The target is the type I-E CRISPR-associated protein Cse2/CasB from Saccharothrix, with the sequence: MTTPLPSPANLTEDRRQFSTRFVTRIVALCEEDPGARAALKSGLGRTPQHRESVPMHRYLARFTRDAVLGGNHGQRCLYTIASLVAYRHETSIPAESPGNIGASFAYAANTRAFAVNTMDKSVQRLARQTADTVCAHLSHVLIPLRSGDIPVDFPRLLGDLIAWRRYHREIGTRWMQTFHLELDHDA

The starting design is a 69-residue minibinder: SAKRMLADLIEMFMVIVDGLIYDAKRLKQEAEEAESGEDLEEVKEELIEKAQLYIDHFEDFLDMLGDVK

A model of the two together, with the target as the first chain:
């Protein structure tokens, strides 16, 4: 009896399971260990190769060999998501997913943390990023979303970022569409 | 609160500037180490792309800052 070879659907499921497992572990770590949280925050906005990312390696290296990451881009996604989780006021995972990052930007507009036009332009700028630029850009725009208490589905976001190199046009389009679908038209 | 939001926007600004300085230092070193005109042209192309990237970052920053009440 042999295990079937992975299919495209299995690779997507593997990415989702990995992303959920990773974010769950980072949230727990940040809750349990203030030193670990500080170490993960030190790399905010930076590549894994940056000198300020060195304190993060102790906590993240064990995840960097997972096949779903595919290489350096996937590793940058891990470091990016870990630092963003560590930066949040609350590190718990929401009981219900807020949706993809486009839904988070719509929430920010709906609650008037930022103007609709500001969030629309920001999601468009994100959607046009390449694999080499998306993590840095995302890190910058999510910093002020902390102050608005804007919910983010970090497992879903990590999965989208890992998939960005191959599917950025489709994912970016979905982010922009979701932003508009989630806006309050009466607002 | 406005105070909390402004503090986070200043953090955003600091993270952008740190990335800019890091990229600039790396590109300067690559230009100094280039051994051919093709290598220099690659550094120039990346410098142009980075300049546009940081313009985009600062535009997001200014848009968000303008929304602080």
């Amino acid at each position: 009896m042999t295990t079937p070879l992975p299919s495209p659907a299995n690779l997507t499921e593997d990415r989702r399971q990995f992303s959920t497992r990773f974010v769950t572990r980072i949230v727990a770590l940040c809750e349990e260990d203030p030193g670990a949280r500080a170490a993960l925050k030190s790399g905010l906005g930076r590549t894994p190769q940056h000198r300020e990312s060195v304190p993060m390696h102790r906590y993240l290296a064990r995840f960097t060999r997972d096949a779903v990451l595919g290489g350096n881009h996937g590793q940058r996604c891990l470091y990016t998501i870990a630092s963003l989780v560590a930066y949040r006021h609350e590190t718990s995972i929401p009981a219900e997913s807020p949706g993809n990052i486009g839904a988070s930007f719509a929430y920010a507009a709906n609650t008037r943390a930022f103007a609709v036009n500001t969030m629309d332009k920001s999601v468009q700028r994100l959607a046009r990023q390449t694999a080499d630029t998306v993590c840095a850009h995302l890190s910058h725009v999510l910093i002020p979303l902390r102050s608005g208490d804007i919910p983010v589905d970090f497992p879903r976001l990590l999965g989208d970022l890992i998939a960005w190199r191959r599917y950025h046009r489709e994912i970016g389009t979905r982010w922009m569409q979701t932003f508009h679908l989630e806006l309050d038209h009466d607002a | 609160s406005a105070k909390r939001m402004l503090a986070d926007l200043i953090e955003m600004f600091m993270v952008i500037v740190d990335g800019l300085i890091y990229d600039a230092k790396r590109l300067k070193q690559e230009a100094e180490e280039a051994e051919s005109g093709e290598d220099l042209e690659e550094v120039k192309e990346e410098l142009i792309e980075k300049a546009q990237l940081y313009i985009d970052h600062f535009e997001d920053f200014l848009d968000m800052l303008g929304d602080v009440k």

The site is largely helical. The binder's first helix covers a mostly nonpolar target patch formed by Y87, F114, H140, V141, I143 and P144. Its second helix presents acidic side chains to the target's basic K121 and R125 and extends past target H137 and T133. All structures and binding effects described here are computed, not measured.

Once D39E is introduced in the first round, the predicted interaction remains about the same. This position on the second helix makes no lasting contact with the target as either aspartate or glutamate, and the starting design remains the running best.

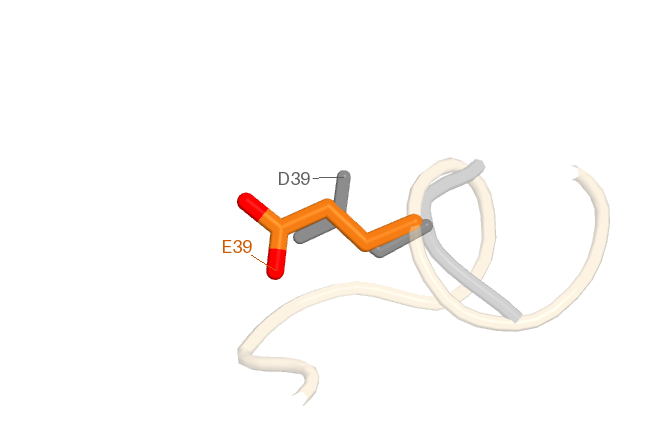
D39E, with no target residue near enough to draw; close-ups show the old side chain in gray, the new in orange and target residues in blue. These views use one predicted model apiece and draw its polar contacts as dashes; the discussion ignores those that don't recur across predictions.

The result for E59Y is essentially unaffected binding in the model. A salt bridge to target R125 gives way to a glancing tyrosine contact, suggesting that this bridge is dispensable. The replacement is not kept.

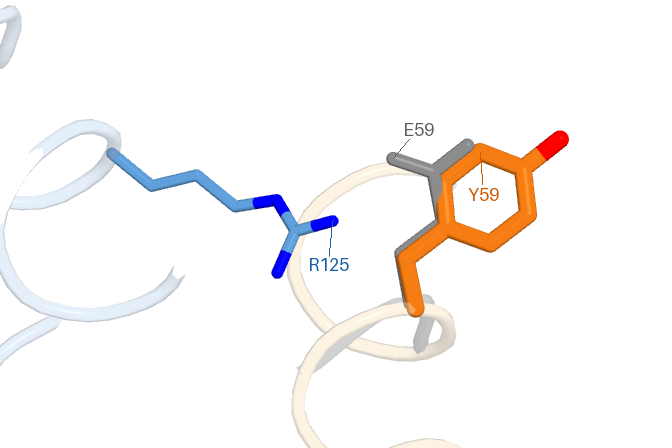
E59Y beside target R125.

With D63E, predicted affinity is maintained. The longer glutamate preserves the salt bridges to target K121 and R125, whose flexible side chains can presumably reach either acid. The running best keeps aspartate.

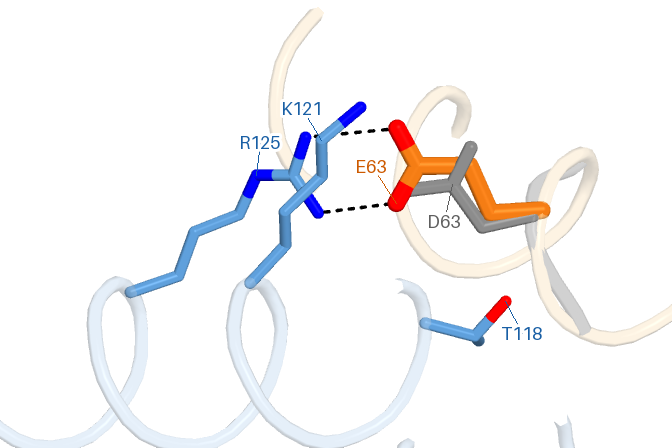
D63E with target T118, K121 and R125.

Once I16Y/D67F is introduced, the modelled interaction weakens greatly. Tyrosine rests against target H140 as isoleucine does. Phenylalanine stays against target F114, A115 and T118, but cannot form aspartate's hydrogen bonds to T118 and the A115 backbone. Binder M5 and M12 also lose contact with target P144 and V141, respectively. Lost hydrogen bonds or added bulk could be responsible, and both replacements are discarded.

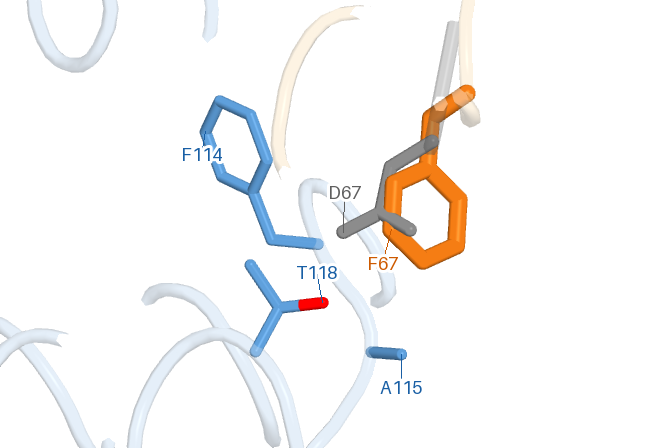
D67F with target F114, A115 and T118.

The outcome of D8A is improved predicted binding. Aspartate, on the first helix, forms hydrogen bonds with target Y87 and S147 and a salt bridge with R146, whereas alanine only brushes target I143, P144 and S147. New hydrogen bonds join binder E11 to target Y87 and the binder's M5 backbone to target S147. Holding a carboxylate beside the nonpolar patch may cost more in lost hydration than its bonds repay. This design becomes the running best.

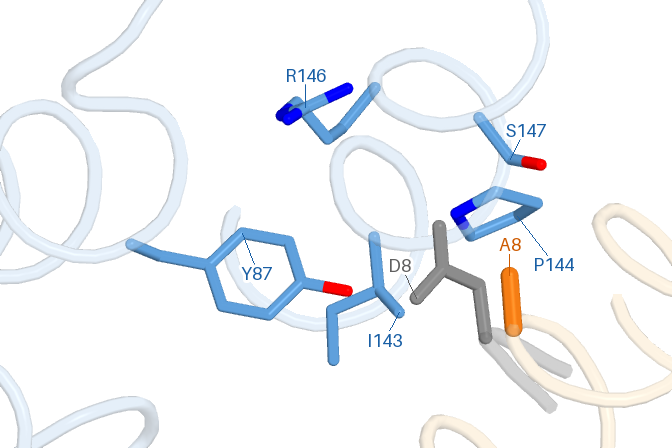
D8A among target Y87, I143, P144, R146 and S147.

With E49R/D56F, computed affinity worsens. Arginine removes an acid from beside target D132, but gives up contact with T133. Further along the second helix, phenylalanine lies against target R128, lacking aspartate's salt bridge to that residue and hydrogen bond to target Q129. These polar losses are a plausible cause, although the round does not separate the replacements. Neither is retained.

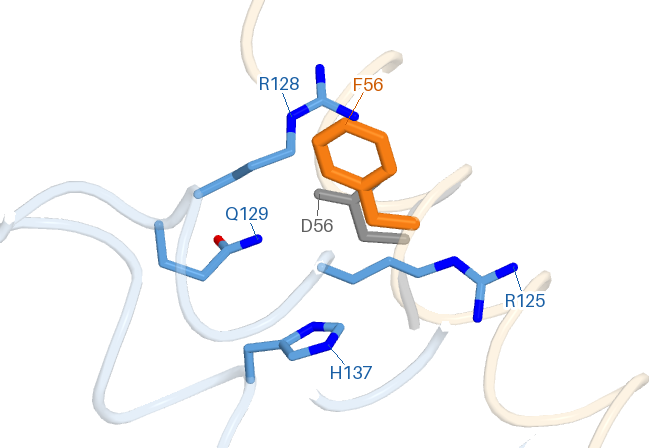
D56F with target R125, R128, Q129 and H137.

Once R4K is introduced, the predicted interaction persists almost unaltered. Arginine, near the binder's amino terminus, forms hydrogen bonds with target S147 and a salt bridge with D149, while lysine merely grazes S147. Those bonds appear to add little overall, though the running best keeps R4.

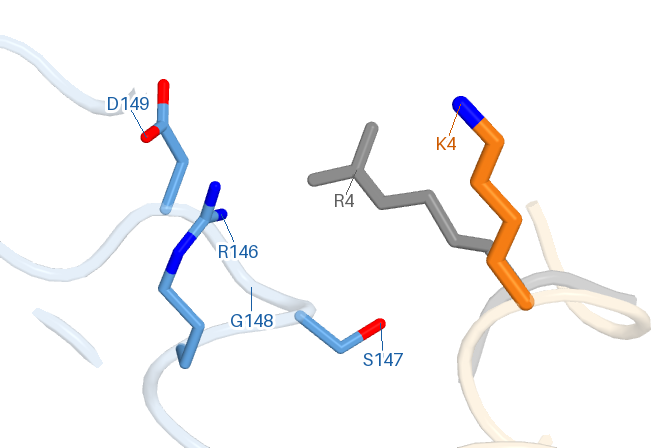
R4K near target R146, S147, G148 and D149.

The result for M12Y is much poorer predicted binding. Methionine reaches from the first helix to target H140, I143 and P144; tyrosine exchanges I143 for V141. The backbones of binder R4 and M5 lose their hydrogen bonds to target S147, and M5 leaves target P144. A rigid, bulky ring probably fits this patch less well than a flexible chain, and methionine stays.

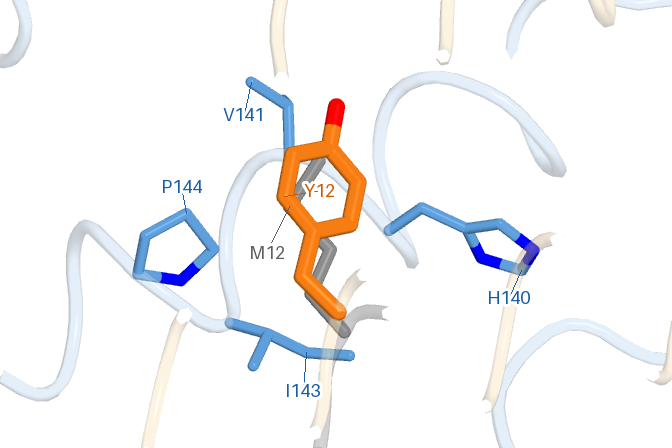
M12Y against target H140, V141, I143 and P144.

With A8F/D67I, expected affinity falls sharply and the binder shifts on the target. Neither new side chain holds a stable contact: alanine's light contacts disappear, as do aspartate's hydrogen bonds to target A115 and T118. Binder R4 also loses its bonds to target S147 and D149. Either crowding at position 8 or lost anchoring at position 67 could drive the shift, and the pair is dropped.

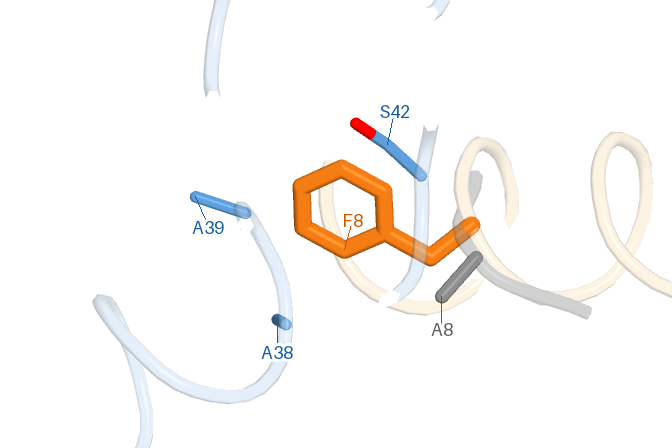
A8F, with the old binder laid onto the new pose, near target A38, A39 and S42.

Once L53K is introduced, the computed interaction weakens. Leucine on the second helix sits against target T133, which lysine scarcely reaches, and binder E49 and H57 lose contact with target T133 and A136, respectively. This surface seems to prefer a nonpolar side chain to a charged one, and leucine is retained.

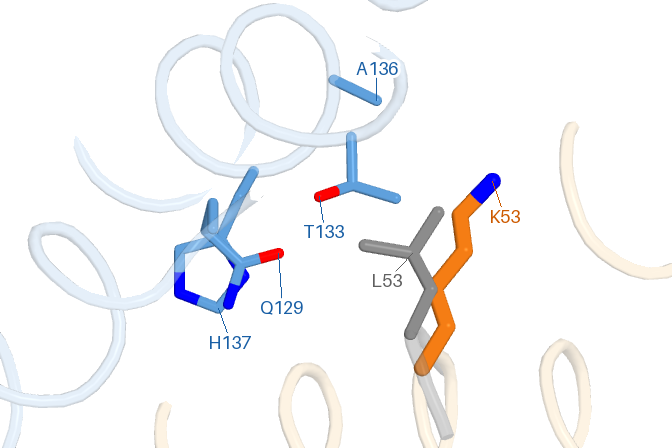
L53K with target Q129, T133, A136 and H137.

The outcome of D56E is little change in modelled binding. Glutamate keeps the hydrogen bond to target Q129 but not the salt bridge to R128, which suggests that this bridge is not essential. The running best is unchanged.

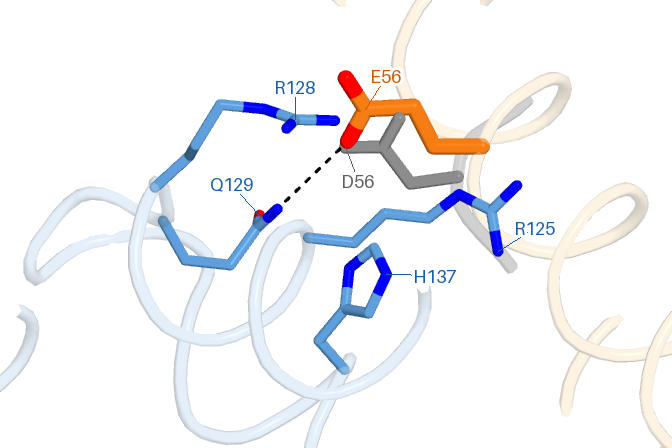
D56E with target R125, R128, Q129 and H137.

With E11L/Y54H, predicted affinity improves. Leucine on the first helix forfeits glutamate's hydrogen bond to target Y87 but still lies against Y87 and I143. Position 54 has no persistent target contact before or after. A better match between leucine and its nonpolar neighbours is the likelier explanation, though an indirect effect of H54 cannot be excluded. Both replacements enter the running best.

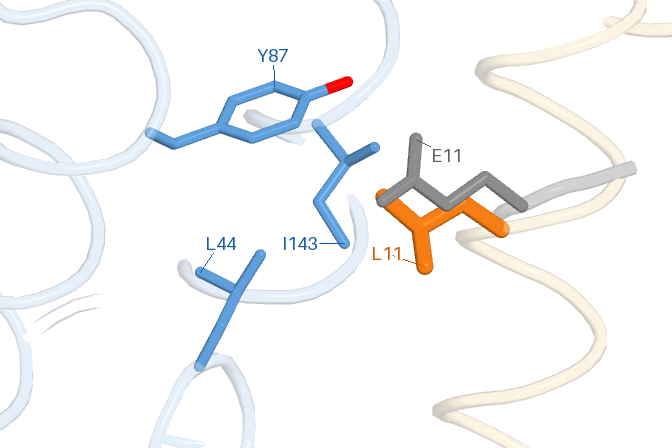
E11L with target L44, Y87 and I143.

Once H57S is introduced, the modelled interaction strengthens. Histidine on the second helix contacts target A136, H137 and H140 and forms a hydrogen bond with H137. Serine forms hydrogen bonds with both target histidines, and binder L53 now reaches target A136 and H137. The smaller side chain may let the helix settle closer, and it is carried forward.

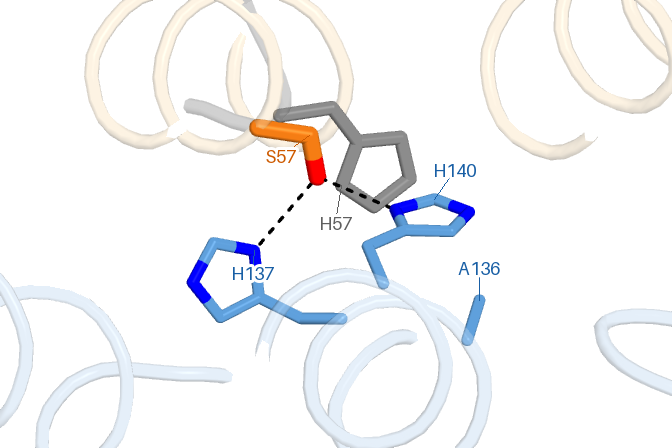
H57S with target A136, H137 and H140.

The result for E49K is about the same predicted binding. Lysine turns a like-charge approach to target D132 into a salt bridge, but loses the hydrogen bond to target T130. The changes may offset each other, and the running best keeps glutamate.

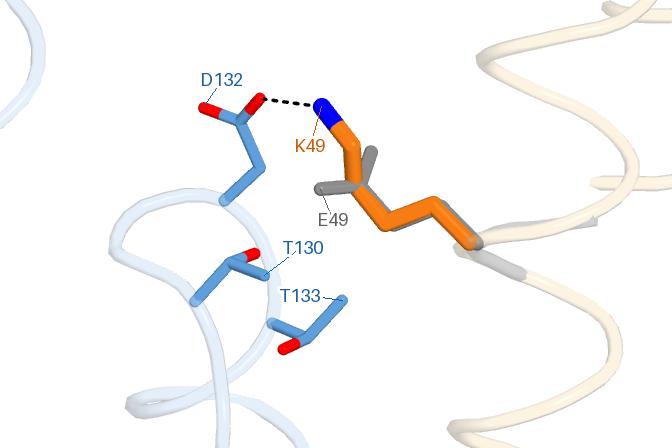
E49K beside target T130, D132 and T133.

With K50N/D60V, computed affinity is maintained. Asparagine loses lysine's faint contact with target D132. Valine still meets target R125 and V141, but lacks aspartate's salt bridge to R125 and hydrogen bonds to S122 and H137. The contacts do not explain why these losses cost so little. Neither replacement is adopted.

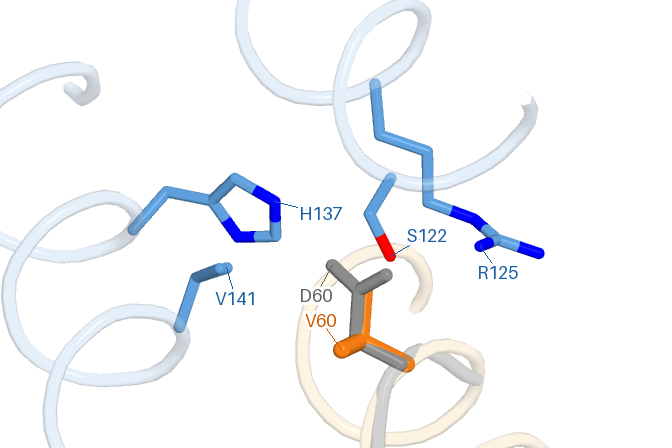
D60V among target S122, R125, H137 and V141.

Once K50Y is introduced, the predicted interaction stays much as it is. Tyrosine leans on target T133 where lysine only skims D132, an exchange that brings no evident benefit and is not kept.

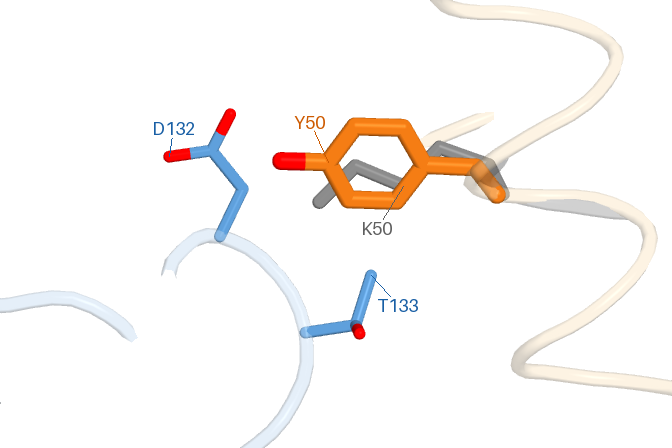
K50Y beside target D132 and T133.

The best design overall carries D8A/E11L/Y54H/H57S and is predicted to bind far better than the start, through a confidently modelled interface: SAKRMLAALILMFMVIVDGLIYDAKRLKQEAEEAESGEDLEEVKEELIEKAQLHIDSFEDFLDMLGDVK

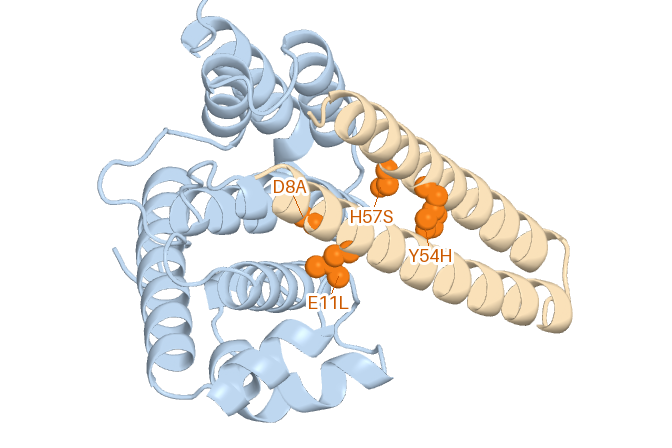
The final complex, with the target in pale blue, the binder in pale orange and side chains that differ from the start as orange spheres.

The predictions favor a first helix with a nonpolar face: binder M5, L9, L11, M12, V15 and I16, joined by M64 from the second helix, cover the target patch around Y87, F114, H140, V141, I143 and P144. Position 8 does best with a small side chain, position 12 with flexible methionine, and position 11 probably with an aliphatic one.

On the second helix, they favor nonpolar L53 against target T133, A136 and H137, and small, polar S57 bonded to target H137 and H140. Binder acids at 56, 59, 60 and 63 face target K121, R125 and R128, although several of their salt bridges appear individually dispensable, while binder D67 forms hydrogen bonds with target A115 and T118. The predictions argue against tyrosine at binder position 12 and lysine at 53. Aromatic residues at 8, 16 and 56, arginine at 49 and nonpolar residues at 67 also warrant caution, though the evidence against them comes only from paired replacements.